# A nanobody against the helical face of a TerB family protein

A tryptophan, set among acidic residues on a helix, marked the site examined on a TerB family tellurite resistance protein from Bradymonadaceae.

Target: MSIITALSNLFSGRSFSKISAEQEKAMIDALTYAMAVDREIAGDEQKELTSSLRHVKWEEEIPLESYVSESVARAKRISAQPGDAPDYLHQISERLGEDWLREETYYLAARIAASDRDIVSAEQLLLSNMVQAFELDNDTQARIADQLMRETDF

Starting nanobody: QVQLQESGGGLVQPGGSLRLSCAASGRTSSSDNMSWFRQAPGKEREFVATAYGRGGGTFYADSVQGRFTVSRDNAKNTVYLQMNSLKPEDTAVYYCAIGFILGGGGIPSYWGQGTQVTVSS

Here is the predicted structure of the unmutated complex.
């Protein structure tokens, strides 16, 4: 799956600076939230995300699979209480820390939101909240939308 | 629409250096992420390097880390790839691209026509 390849490229240490454990956790939290908005996260999707991260060096006390499961649970709670989403996403943005990682994380989240259906109101609100929390400018948003459109038949 | 034009390719001996340039025109922005990809004969196109527009970060494939340097001149809407310590394995057509490298299998939306780099004794 293309999301798996994208995460593999980010977490392989292919940059002049490594993604920290906290940045990795923040990305997982953003992606699980995008998966949880206005739908149930299937066990296959959770396993697929965990599998995509296996080549990442995970040095935390809890297993990666346990972190992903807890992240899914948090995402489901925030999805049920949408008023909490701006603060949740703000904390994710601070933990991502760098503009390039916020942009790539938003792109992945937007791709998830668009992947299985037309974007609905909850997904539009998610993306709007992410744009504000991640401080994305209009040019970045336009490029992401353009790339997503080219990746689909629509 | 965005148009990309690469230049600077050529024939070079192993251990040598080349500098590639890619000029972007049309609807461009200093926020655009500009990347280099390459395709060797008989192989799939592979990622080489990215210069992110915001934040100024760079990202490299493991195979070129430490030998290649990507940089950009926003006033000229141009990205550069300085290639040092070239090896025969670096022989490929090098493409410039604008987009995000994670989504769509890491395939950006806008591409140049490519420039040939040949490393041979």

All structures were computed, and the effect of each mutation was inferred from them rather than measured. Numbering runs sequentially along each chain, not by an antibody scheme. Every mutation was made in the binder's best design at the time, called the template.

## The three CDR loops

With Y52F+G104D, the binder was predicted to hold the target far less firmly. In the template, Y52 of CDR2 lay against target W100 and E104 and hydrogen-bonded to E104, while the backbone of G104 in CDR3 bonded to target Y107. The mutant could not be placed reliably, so the missing hydroxyl and added charge were only possible causes.

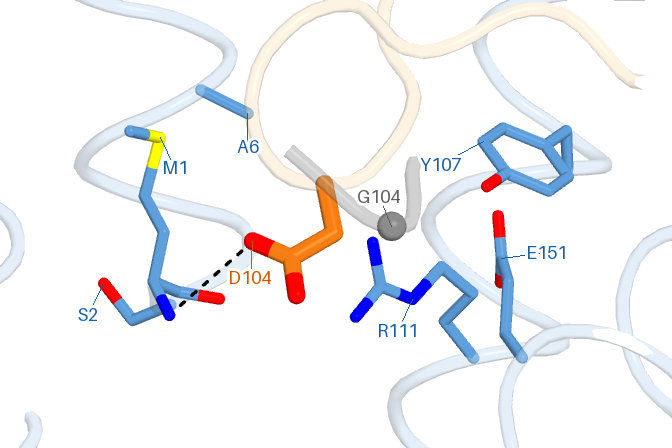
G104D near target Y107, R111 and E151, with old side chains gray, new ones orange and target residues blue in all close-ups. Dashes in these pictures mark polar contacts in a single prediction; only those that persist from model to model count as bonds in the text.

After D32V+L102R+G105S, the modelled grip was much looser than the template's, with no dependable pose. Valine could not keep the salt bridge from D32 in CDR1 to target R143, and arginine put a charge where L102 had rested on target L10 and E104. G105 had only grazed target R111.

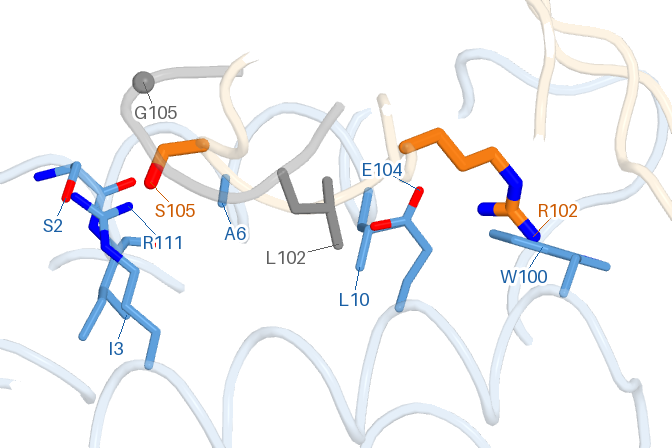
L102R and G105S, overlaid on the template's pose, near target L10, E104 and R111.

The R54M+G104N+Y110F variant showed sharply reduced predicted binding, and its placement was uncertain. R54 had formed salt bridges with target D99 and D137, and Y110 had hydrogen-bonded to target D146. Neither replacement could supply those interactions, although losing the flexible G104 may also have mattered.

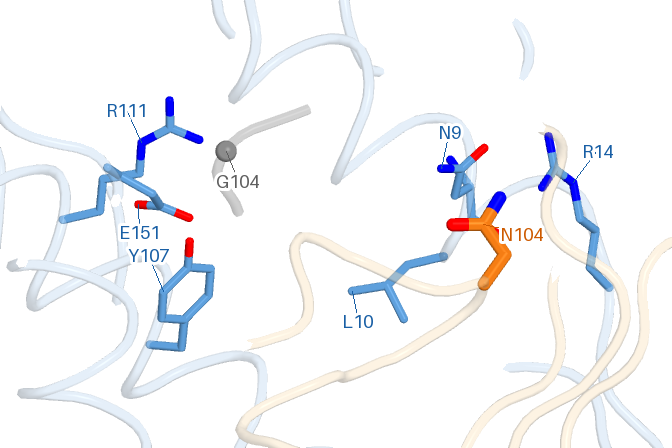
G104N, overlaid on the template's pose, near target R14, Y107 and R111.

According to the model, R27Q+T28K+I98W likely weakened binding greatly. R27 had bonded to target R143 through its backbone, while T28 and I98 had merely brushed it. These light contacts did not explain the loss, and no reliable pose emerged.

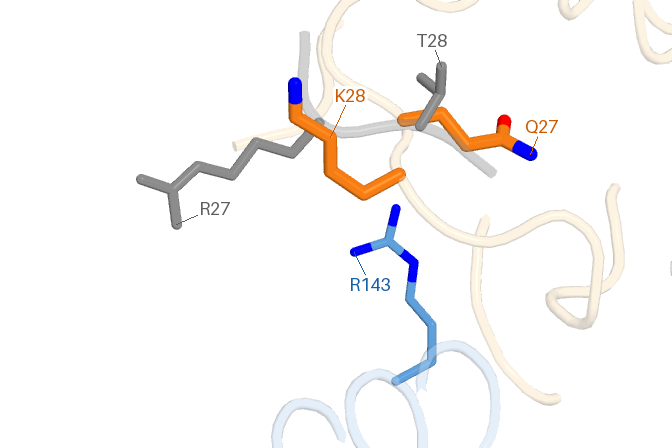
R27Q and T28K, overlaid on the template's pose, beside target R143.

## CDR2 and the centre of CDR3

The R54K+G57P variant was predicted to engage the target more strongly than the template did. In a shifted pose, K54 kept the salt bridge to target D137, exchanged D99 for E103 and hydrogen-bonded to T140, despite the like charge of target R143 nearby. P57 rested on target W100, where glycine had made no steady contact. Either mutation could have contributed, and this mutant became the template.

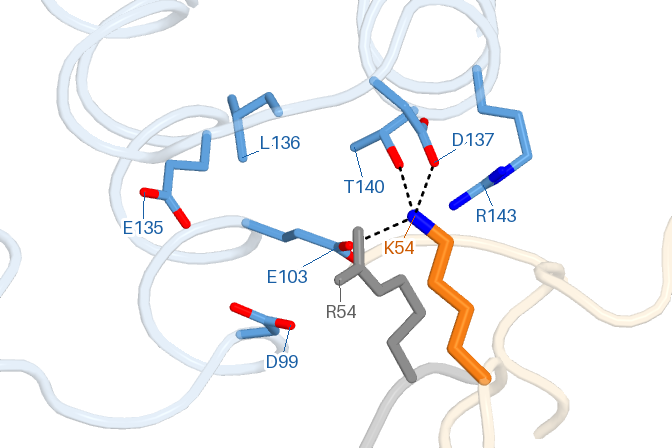
R54K among target D99, E103, D137, T140 and R143.

Carrying L102H+G105R, the modelled complex appeared far less stable. L102 had contacted target L10, M27 and E104; after a shift in pose, histidine lay against L10, Y107 and L108 and lacked the backbone bond to E104. R105 scarcely reached the target and lost glycine's backbone bond to target R111.

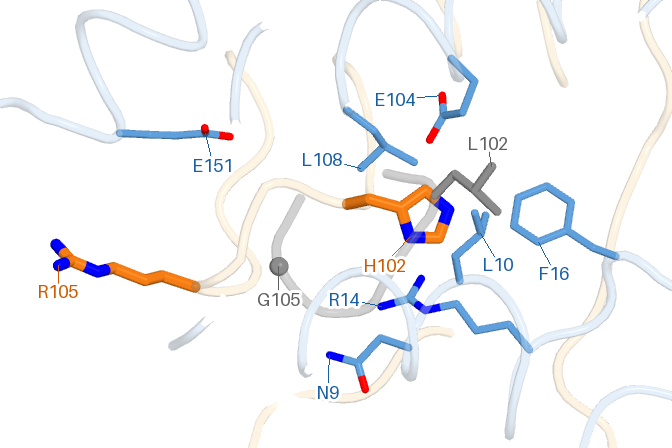
L102H and G105R near target L10, E104 and L108, with the template overlaid on the mutant's pose.

With T50S+Y52F+F100L, the predicted hold was much weaker, and the pose was unresolved. T50 had made no steady contact, but F100 had lain against target E103, E104, Y107 and I144. Leucine may have filled that space poorly, and Y52F again removed the hydroxyl that bonded to target E104.

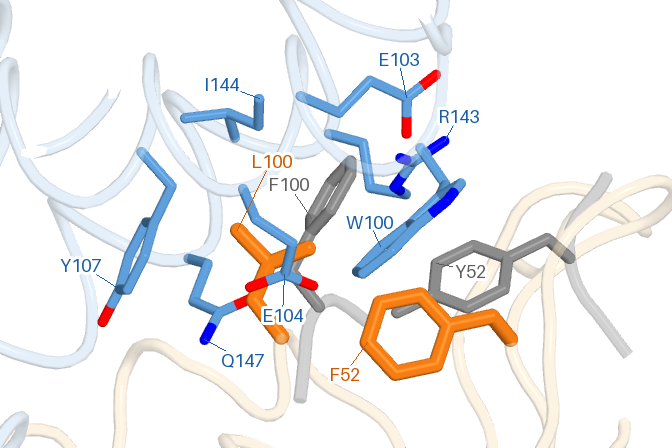
F100L and Y52F near target W100, E104, Y107 and I144.

After I101Y+L102H+G103L, the binder was expected to hold on more tightly than the template. The pose shifted, and Y101, whose predecessor had touched target F16, occupied much of F100's former site, hydrogen-bonding to target E103 and R143. H102 met target R14. L103 reached target F16, I19 and E104, whereas glycine had only skimmed N9.

A ring with a polar tip plausibly suited the partly charged site, and leucine the hydrophobic patch. L102H had also been in a weaker mutant, so its value probably depended on its neighbours. All three mutations were carried forward.

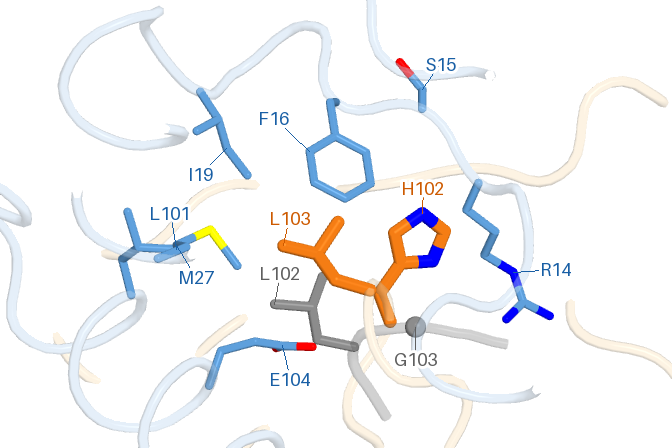
L102H and G103L near target R14, F16, I19 and E104.

## The flanks of CDR3

The F100G+S109H variant showed improved predicted binding. F100 now barely reached target R14, so glycine probably sacrificed little. H109 kept serine's hydrogen bond to target Q147 and added packing against Q147 and R150. Binder L103 gained a backbone bond to target F11, although Y101 lost its bond to target R143. This mutant became the template.

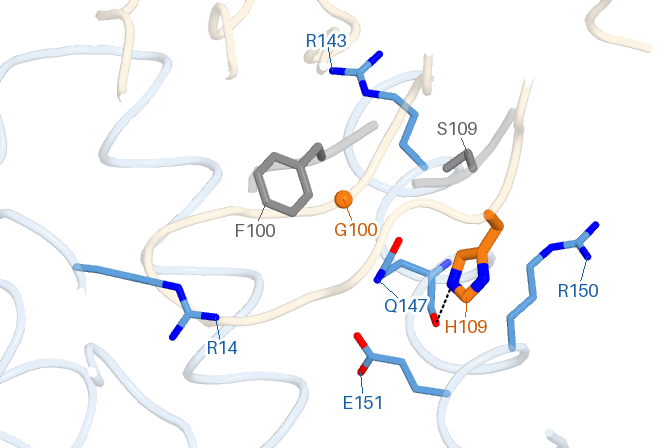
S109H and F100G near target R14, Q147 and R150.

The model suggested that G105R+I107L had little effect on binding. Unlike glycine, R105 hydrogen-bonded to the backbone of target N9 and S12, but repulsion from target R14 may have offset this. L107 kept isoleucine's backbone bond to target Q147. The template was retained.

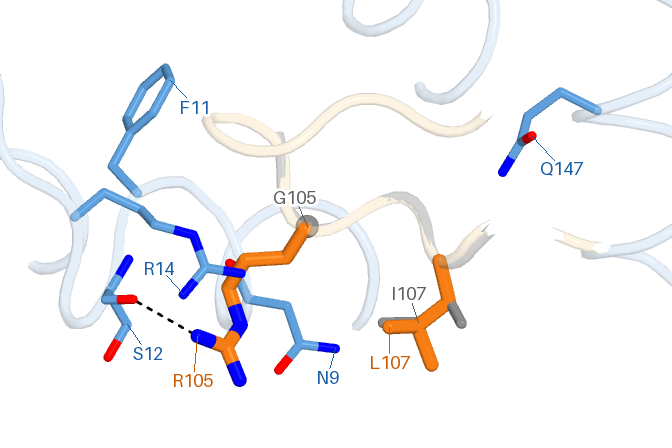
G105R and I107L near target N9, S12, R14 and Q147.

## Around target W100, E104 and Y107

The Y52R+P57F variant engaged the target far less strongly in the prediction. R52 stayed on target W100 and replaced tyrosine's hydrogen bond with salt bridges to target E103 and E104, while F57 touched target K18 and W100 as proline had. However, binder K54 lost its packing and its salt bridge to E103, perhaps through competition with the arginine.

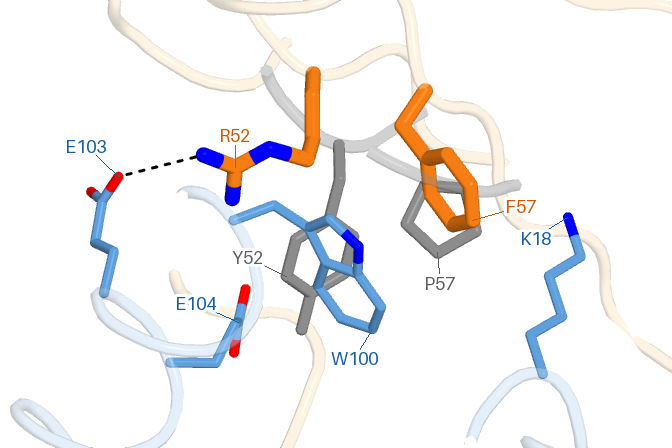
Y52R and P57F near target K18, W100, E103 and E104.

Carrying P57I+Y101Q, the complex appeared much less stable and could not be modelled with confidence. Glutamine could still form hydrogen bonds, but lacked the ring that had covered target Y107 and I144. Isoleucine also removed proline's backbone constraint beside target W100.

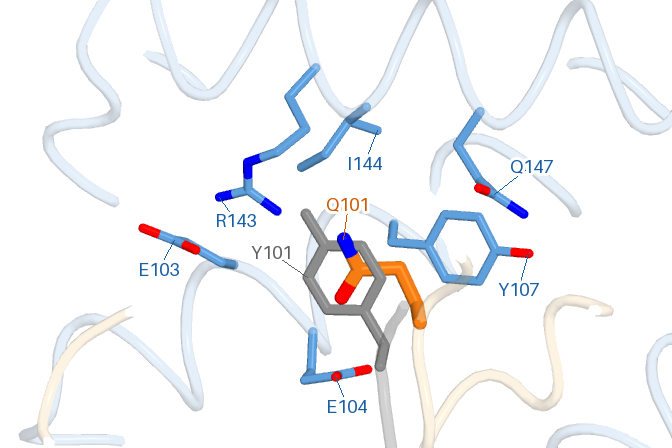
Y101Q near target E103, E104, Y107 and I144.

With Y52D+Y101L+G106N, the binder was computed to hold the target far less firmly, in a shifted pose. D52 lost tyrosine's hold on target W100 and E104, possibly repelled by the acidic surface. L101 still touched target E104 and Y107 but no longer E103, I144 or Q147. N106 added a hydrogen bond to target E151, which glycine had only grazed.

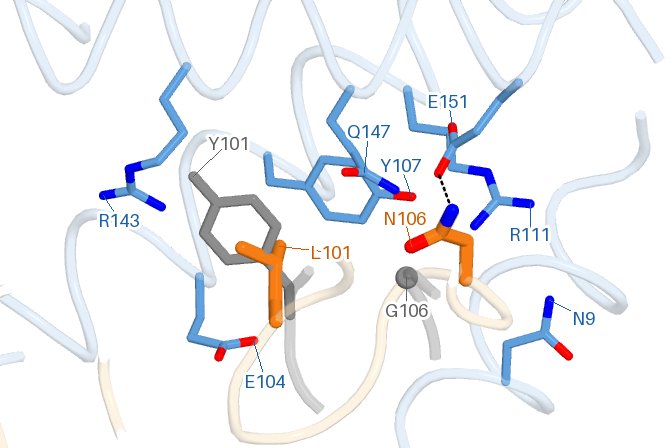
Y101L and G106N near target E104, Y107, Q147 and E151.

After L103A+I107M, the predicted grip was much looser. A103 still touched target F16 but lost leucine's packing on W100 and E104 and its backbone bond to F11. M107 preserved the backbone bond to target Q147, making the smaller side chain at 103 the likelier cause.

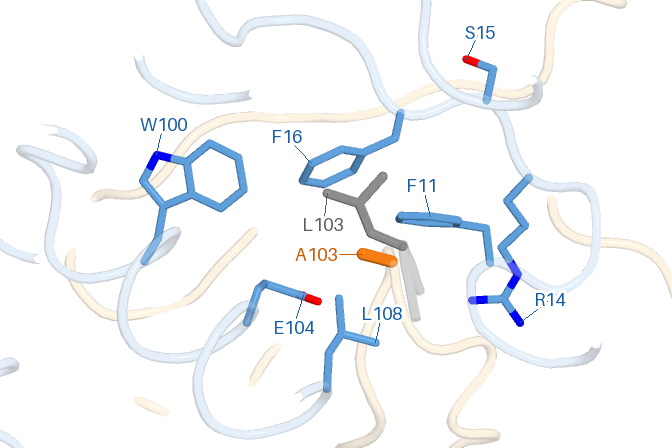
L103A near target F11, F16, W100 and E104.

The P57W+Y101R variant showed greatly reduced predicted binding. W57 kept proline's contact with target W100 and bonded to D99, but left K18. R101 formed salt bridges with target E103 and E104, yet lost tyrosine's contact with I144 and lay near the positive target R143. Binder K54 again lost its salt bridge to E103.

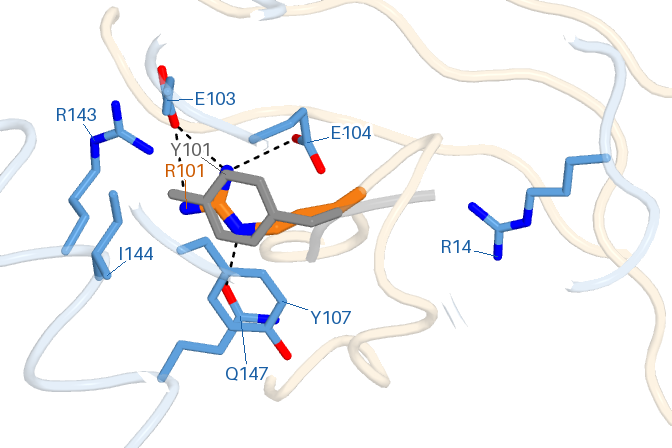
Y101R near target E103, E104, Y107, R143 and I144.

## The whole interface

The best design carried R54K+G57P+F100G+I101Y+L102H+G103L+S109H. Its interface was modelled with confidence, and its predicted binding was far better than that of the starting nanobody.

Final nanobody: QVQLQESGGGLVQPGGSLRLSCAASGRTSSSDNMSWFRQAPGKEREFVATAYGKGGPTFYADSVQGRFTVSRDNAKNTVYLQMNSLKPEDTAVYYCAIGGYHLGGGIPHYWGQGTQVTVSS

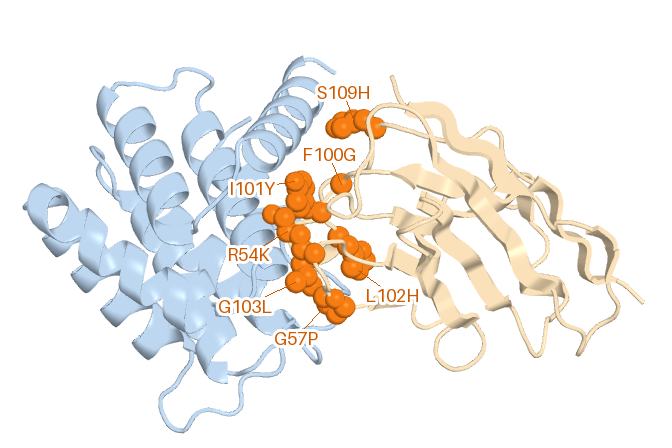
The final complex, with the target pale blue, the binder pale orange and side chains that differ from the start as orange spheres.

The predictions favored tyrosines at binder positions 52 and 101, each combining ring packing with a hydrogen bond to a target glutamate. Around target W100, they favored a proline at 57, a leucine at 103 that also reached target F16, and a lysine at 54 paired with target E103. At the edges, binder D32 paired with target R143, H102 lay against target R14, and the polar rings of H109 and Y110 engaged target D146, Q147 and R150.

Because mutations were always combined, these preferences remained inferences. The predictions argued against replacing either central tyrosine, even with an arginine that gained salt bridges, and against shrinking L103. They also disfavored mutants that replaced P57 or the early template's G104, whose backbone bonded to target E104 and R111 in the final design.